# Substitutions in a nanobody against a family 2 receptor domain

The target was a G-protein coupled receptors family 2 profile 1 domain-containing protein from Percomorphaceae.

Target sequence: MSCNASNPEVQQKNREIVRRKILDNQYKCFEKINRDPPYNKSGLYCSRNWDGWLCWEDTPAGTYTFQNCPNYFDDFDPTEKATKYCGEDGQWFRHPDTNRTWSNYTLCNENTKAKLKVIYEISLF

Starting nanobody: QVQLQESGGGLVQPGGSLRLSCAASGSTISNHEVGWYRQVPGKERELVATIDSEGDPLFADSARGRFTISRGNAKNTVYLQMNNLKPEDTAVYYCWSVNNEDNTGMTWGQGTQVTVSS

Co-folded model of the target and the binder:
């Protein structure tokens, strides 16, 4: 939604709203990471972490985990799923282009071109 | 590992001012997001203010217009200037720091008490 997008004051307020939402979720994530008990199953797993947007739980090696997309952006559909892959070696998937851990938000927006653009911009941050 | 030490808390009358400092050691915080939370006994910590690596501040509604936040990167320190203090500002103030580039955890200071009382 681009209503009032060219107004600098509206743009700044929108950025502040989004930043506040992210900070609140980051805080909640680190509190949960510290509060939750150690992983109590056998085998390799990926450790709980904050990826910059969402909090991911301890996840068995060789599996995908998923949760609703965040409500940070107007073009994100919070009923769609973000996903993250825990490799067989107990390490979170790393994007081959950046060699950084990466979560898949590609389904979160409603437009295929917008989704591809958002993924590319997220990967750069 | 980053370690954070708060200072500058104390007792002040309503309408007064305090300047809190968050000094970091062990690593630089110039590329971190650094901020202040406060906690009243029996309640969860609440955001007061943050400053990102580019120097852009964000304030809770209760702090907007009364508080400012700034970096002293040469001293590896972040400051919270609190003006026109009210009894409702009484709390333990915690500094925190997070490196948003590598998703390693958040580091908290030990807290400094601010008491606003007549």
């Amino acid at each position: 939604m681009s209503c009032n997008a060219s107004n600098p004051e509206v743009q700044q307020k929108n950025r502040e709203i989004v930043r506040r939402k992210i900070l609140d979720n980051q805080y909640k994530c680190f509190e949960k990471i510290n509060r939750d008990p150690p992983y109590n199953k056998s085998g390799l797993y990926c450790s709980r972490n904050w990826d910059g947007w969402l909090c991911w739980e301890d996840t068995p090696a060789g599996t995908y985990t998923f949760q609703n997309c965040p409500n940070y952006f107007d073009d994100f559909d919070p009923t769609e799923k973000a996903t993250k892959y825990c490799g067989e070696d107990g390490q979170w998937f790393r994007h081959p282009d950046t060699n950084r851990t990466w979560s898949n938000y590609t389904l979160c927006n409603e437009n295929t071109k917008a989704k591809l653009k958002v993924i590319y911009e997220i990967s750069l941050f | 590992q980053v370690q954070l030490q708060e200072s500058g808390g104390g007792l002040v009358q309503p309408g007064g001012s305090l300047r809190l400092s968050c000094a970091a050691s062990g690593s630089t915080i110039s590329n971190h997001e650094v901020g202040w939370y406060r906690q009243v006994p029996g309640k969860e910590r609440e955001l007061v203010a943050t400053i990102d690596s580019e120097g852009d501040p964000l304030f809770a509604d209760s702090a907007r217009g009364r508080f400012t936040i700034s970096r002293g990167n040469a001293k590896n320190t972040v400051y919270l200037q609190m003006n026109n203090l009210k009894p409702e500002d009484t709390a333990v103030y915690y500094c925190w720091s997070v490196n948003n580039e590598d998703n390693t955890g958040m580091t908290w200071g030990q807290g400094t008490q601010v008491t606003v009382s007549s």

The site centred on a helical stretch of the target, with charged E16, R19 and R20 followed by L23, Q26, Y27 and F30. The nanobody's CDR2 faced the charged end, while CDR3 and framework aromatics covered the rest and reached a neighbouring loop. Numbering is sequential along each chain, without an antibody scheme.

All structures and binding effects here were computed, and none has been tested experimentally. Each variant was compared with its parent, the best design up to that point.

## 1. L58M

Carrying L58M, the modelled complex appeared less stable than the parent. This CDR2 leucine had rested against target E16, R19 and R20, whose side chains offer nonpolar stems. With methionine, the binder could not be placed reliably, so a need for leucine's branched shape is only an inference.

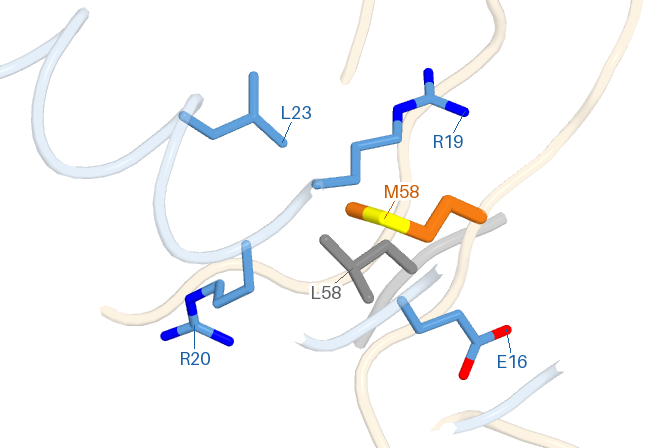
L58M beside target E16, R19, R20 and L23, with the old side chain gray, the new one orange and target residues blue. In every panel, a dashed line is a polar contact in that particular model; some don't hold up in repeat predictions, and the text doesn't count them.

## 2. P57L and F59R

With P57L and F59R in CDR2, the predicted association deteriorated. Position 57 still only grazed target R19, and position 59 kept its backbone hydrogen bond to target R20. These unchanged contacts explain neither the loss nor which substitution caused it.

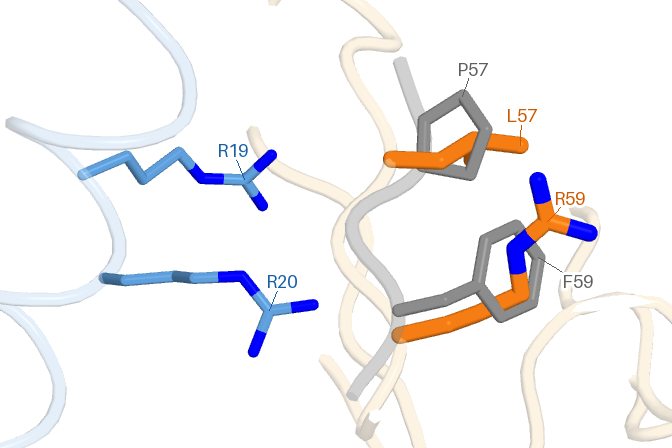
P57L and F59R with target R19 and R20.

## 3. E33F

Given E33F, the binder was expected to bind much worse. E33, in CDR1, had formed a salt bridge with target R19. Phenylalanine cannot supply that charge, and the variant's pose was uncertain.

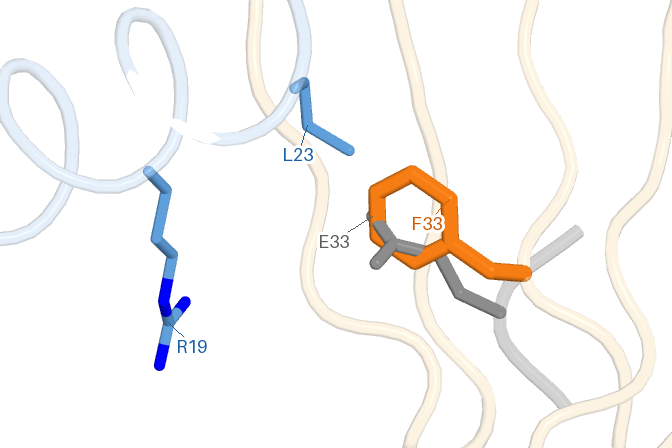
E33F with target R19 and L23.

## 4. E33W

E33W made predicted binding far weaker, again without a dependable pose. Aromatic rings can stack against arginine, but neither ring stood in for glutamate opposite target R19. Lost charge, added bulk or both could be responsible.

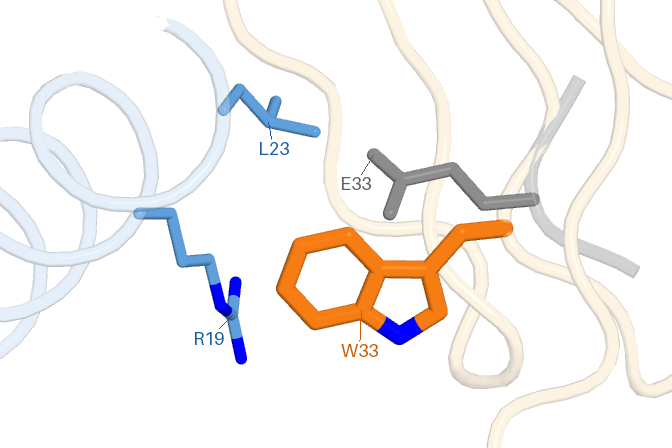
E33W with target R19 and L23.

## 5. V98T

In the model, V98T seemed inconsequential for binding. The CDR3 valine had lain against target Q26, which the similarly shaped but more polar threonine only brushed. That contact apparently mattered little, and the starting design remained the parent.

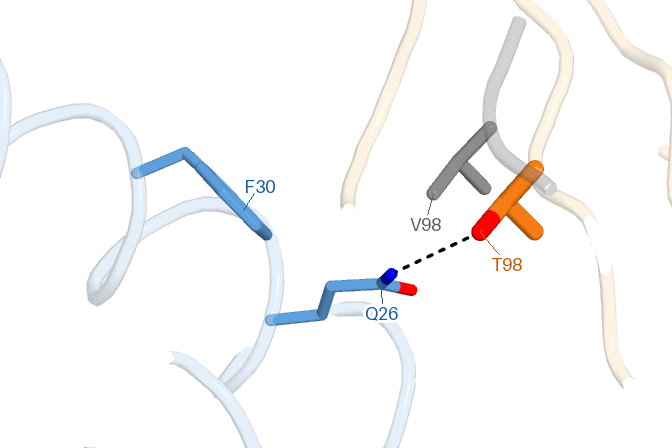
V98T with target Q26 and F30.

## 6. N103K

Carrying N103K, the computed complex appeared about as stable as the parent. This CDR3 asparagine had touched target D51. Lysine reached target W50 too, but formed no salt bridge with the aspartate, and binder W96 lost contact with target L23. The valine-to-threonine change had been dropped, and so was this one.

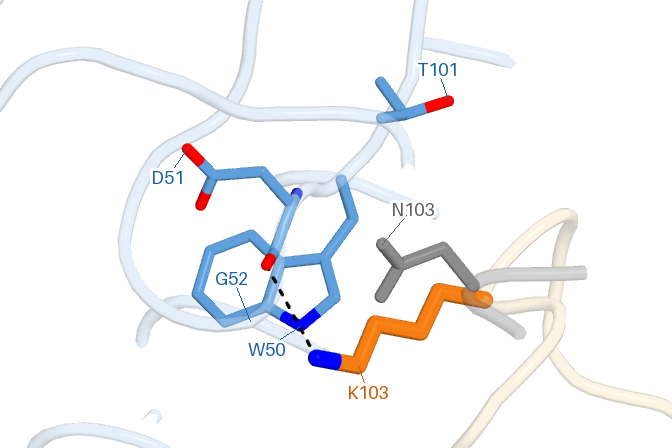
N103K with target W50, D51, G52 and T101.

## 7. D56R

With D56R, the predicted association held despite the charge reversal, and the parent stayed. The CDR2 residue hydrogen-bonded to target R19 through its backbone, which arginine could do equally well. Binder L47 gained contact with target R20, while binder V98 left target Q26.

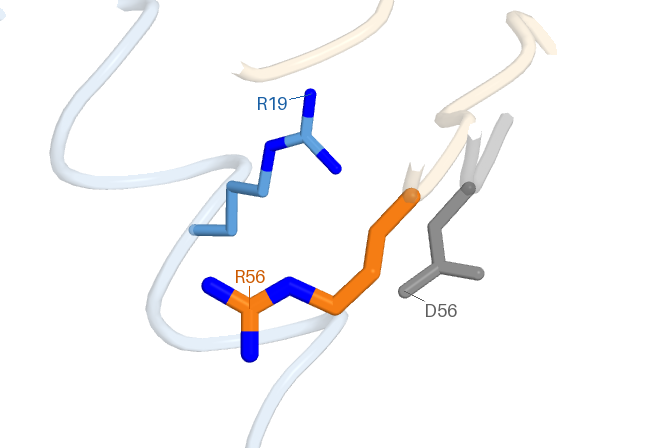
D56R with target R19.

## 8. I51W and G105T

Given I51W in CDR2 and G105T in CDR3, the binder was expected to bind far better, and this variant became the parent. I51 had scarcely reached target R19, whereas W51 hydrogen-bonded to it through the backbone. Position 105 stayed marginal to target F30.

Elsewhere, binder D52 formed a salt bridge with target R15, binder E54 leaned against that arginine, and binder L47 met target L23. Binder T50 and D56 gave up hydrogen bonds to target R19, and binder V98 left target Q26. This suggests that CDR2 settled differently, though neither substitution can be credited alone.

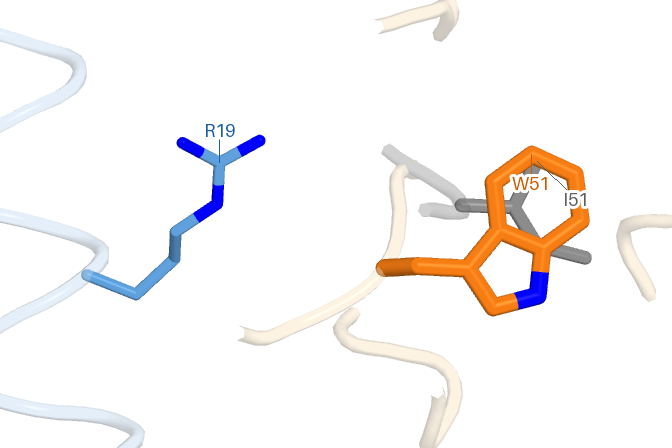
I51W with target R19.

## 9. T104P

T104P made predicted binding stronger and was carried forward. The CDR3 threonine had contacted target W50, and proline nestled against both W50 and F30. Binder V98 also reached target F30, binder D102 gained a salt bridge with target R100, and binder N103 hydrogen-bonded to target N49. Proline's nonpolar ring suits aromatic neighbours, and its rigidity may have organized the loop.

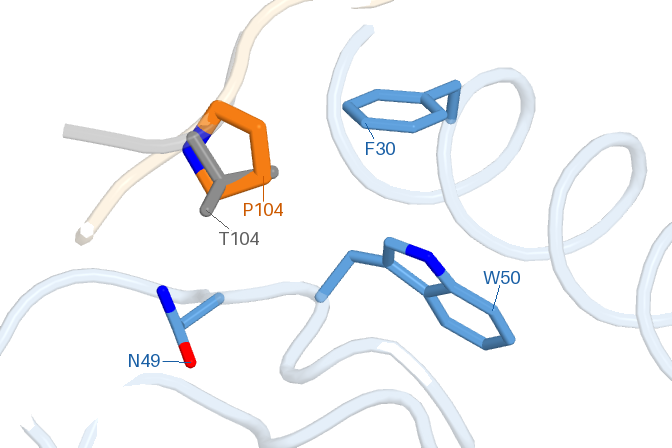
T104P with target F30, N49 and W50.

## 10. L58G

In the model, L58G seemed highly unfavorable to binding. Glycine gave up leucine's packing against target E16, R19 and R20, merely skimming R19. Binder E33 and W51 lost their bonds to target R19, and binder D52 its bridge to target R15. New CDR3 contacts with target T101 and Y27 did not compensate. Leucine probably supported the surrounding polar network.

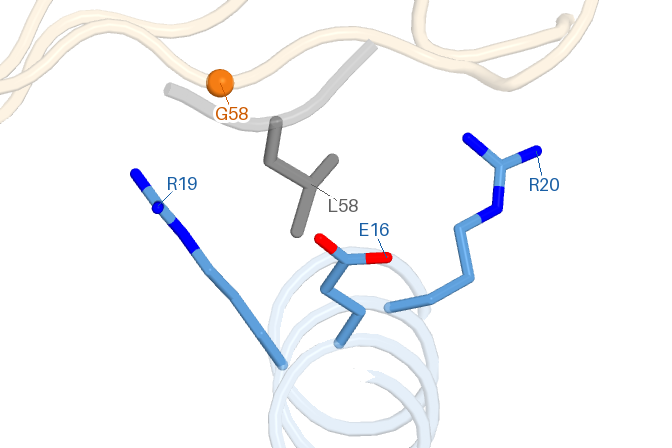
L58G with target E16, R19 and R20.

## 11. D52E and D56E

Carrying D52E and D56E, the modelled complex appeared much less stable. In the parent, both CDR2 aspartates formed salt bridges with target R15. E52 paired with target R19 instead, E56 found no lasting partner, and binder W51 and E54 lost their holds on target R19 and R15. Charge was conserved, so side-chain length probably mattered at one or both positions.

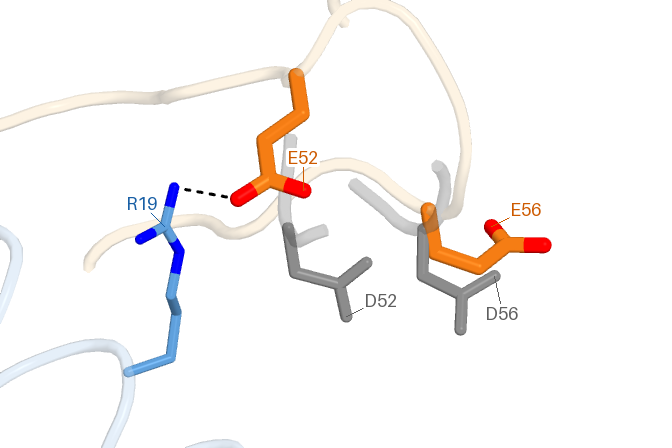
D52E and D56E with target R19, the old binder laid onto the new pose.

## 12. T50S and L58D

With T50S and L58D in CDR2, the predicted association deteriorated sharply. T50 had only light contact with target R19 and L23, and serine kept just the latter. D58 hardly reached target R19 and R20, despite its complementary charge, and binder D52 and E54 let go of target R15. Lost leucine packing would fit the earlier variants, but serine may have contributed.

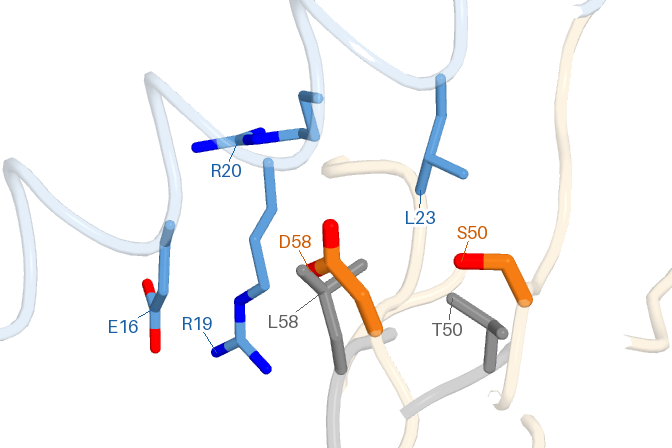
L58D and T50S with target E16, R19, R20 and L23.

## 13. T50S and E101R

Given T50S and E101R, the binder was expected to bind worse. S50 sat closer against target L23, while CDR3 position 101 stayed at the fringe of target R100, now with a like charge. Binder E33 and D52 lost their salt bridges to target R19 and R15. Those losses plausibly explain the result, but cannot be assigned to either substitution.

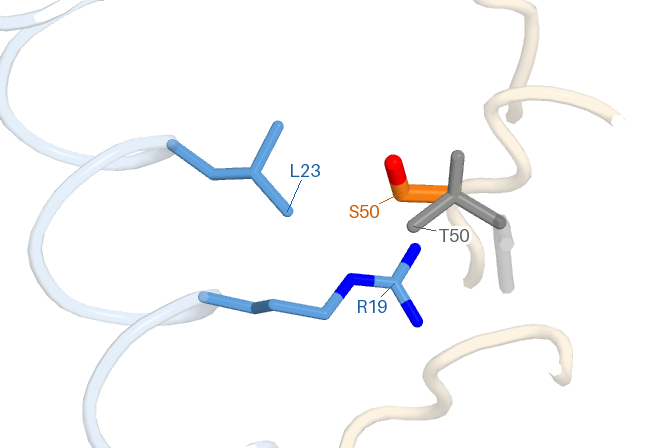
T50S with target R19 and L23.

## 14. N103Q and T105S

N103Q and T105S together left predicted binding essentially unchanged, and neither was kept. N103 had hydrogen-bonded to target N49. The longer glutamine lay against N49 and bonded to the backbone of target S47, apparently an even trade. Serine, like threonine, only brushed target F30.

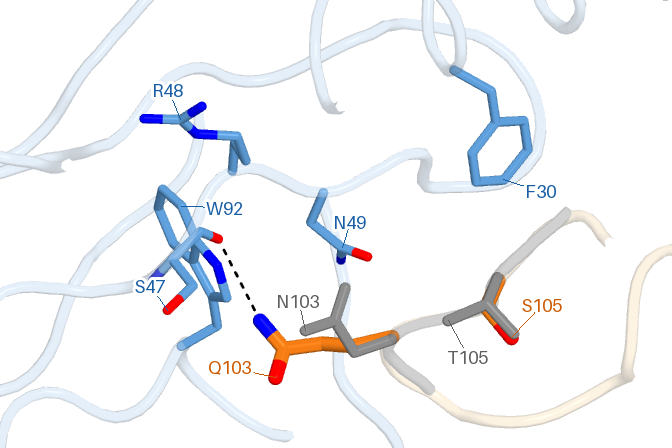
N103Q and T105S with target F30, S47, R48, N49 and W92.

## 15. D52I

In the model, D52I seemed strongly unfavorable to binding. Isoleucine could not preserve the salt bridge to target R15 and made only glancing contact with target R19. Binder E54 and D56 lost R15 as well, and binder W51 lost its bond to target R19. Alongside the glutamate variant, this suggests that a short acid at 52 anchored the CDR2 arrangement.

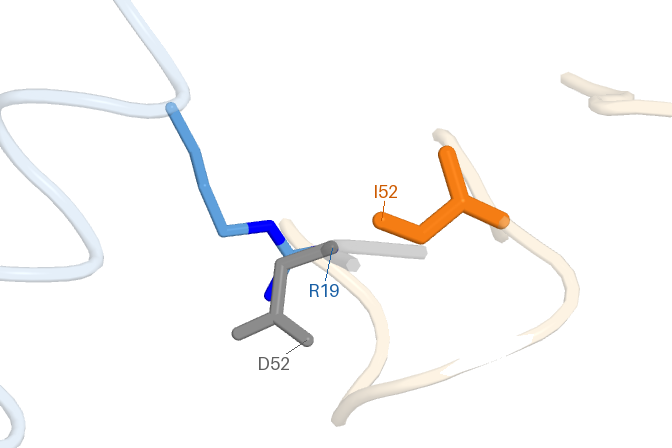
D52I with target R19, the old binder laid onto the new pose.

## 16. D102Y

Carrying D102Y, the computed complex appeared less stable than the parent. This CDR3 aspartate had formed salt bridges with target R94 and R100, and backbone hydrogen bonds with target N49 and T101. Tyrosine replaced these with a hydrogen bond to the backbone of target W92 and packing against target R94 and T101. Its bulk may have disturbed a close fit.

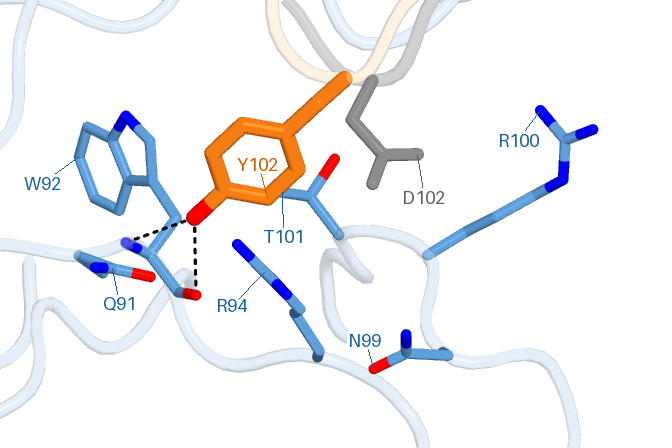
D102Y with target Q91, W92, R94, N99, R100 and T101.

## 17. D102N

With D102N, the predicted association held, and the parent was retained. Asparagine lost the salt bridges too, but kept the backbone bond to target N49, stayed against target R100 and T101, and bonded to the T101 backbone. Compact, polar shape therefore seemed more important here than charge.

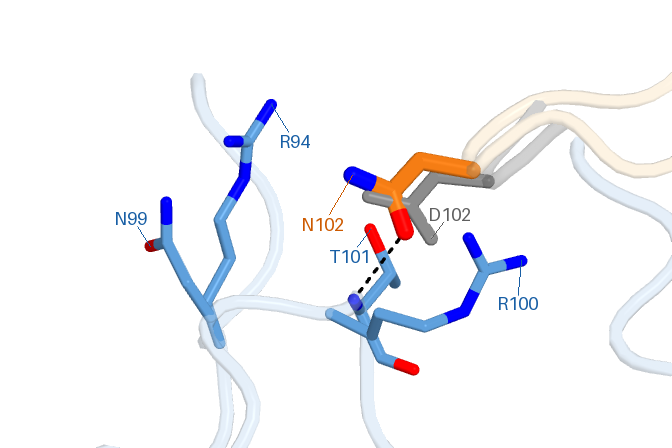
D102N with target R94, N99, R100 and T101.

## 18. N103Q

Given N103Q alone, the binder was expected to bind about equally well, so the parent stayed. Glutamine again exchanged the hydrogen bond to target N49 for packing there and a bond to the backbone of target S47. Binder D102 lost its backbone bond to target N49 at no evident net cost.

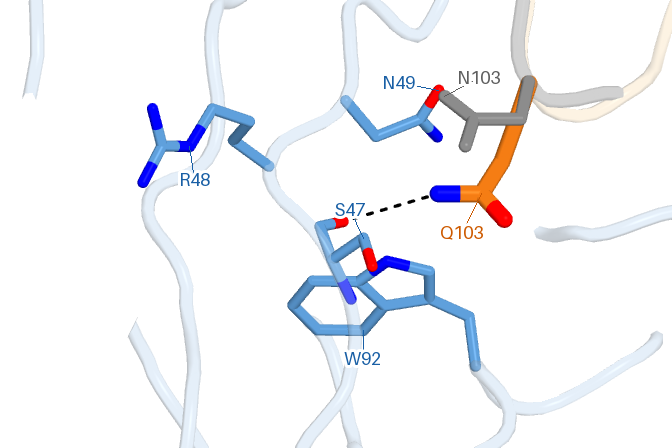
N103Q with target S47, R48, N49 and W92.

## What the target wants from a binder

The best design was variant 9, combining I51W, G105T and T104P. It had a confidently modelled interface and was predicted to bind far better than the start.

Final nanobody: QVQLQESGGGLVQPGGSLRLSCAASGSTISNHEVGWYRQVPGKERELVATWDSEGDPLFADSARGRFTISRGNAKNTVYLQMNNLKPEDTAVYYCWSVNNEDNPTMTWGQGTQVTVSS

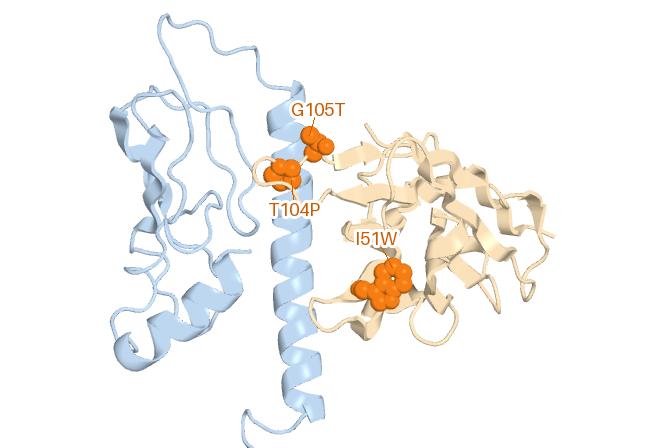
The final complex, with the target pale blue, the binder pale orange and side chains that differ from the start as orange spheres.

At the target's charged helix end, the predictions favor well-placed acids around a hydrophobic residue: binder E33 opposite target R19, binder D52 and D56 opposite target R15, and binder L58 across target E16, R19 and R20. Binder D61 and R64, never varied, added salt bridges to target R20 and E16.

Further along, the models favor nonpolar coverage, with binder L47 and W96 on target L23, binder Y37 and W108 on target Y27, and binder P104 against target F30 and W50. Binder W51 and T105 were favored as a pair. Facing the target's loops, a compact polar residue suited binder position 102, while 103 tolerated longer polar side chains.

The predictions argue against aromatics at binder 33, tyrosine at 102, isoleucine at 52, lengthening both CDR2 aspartates together, and replacing L58, even with methionine.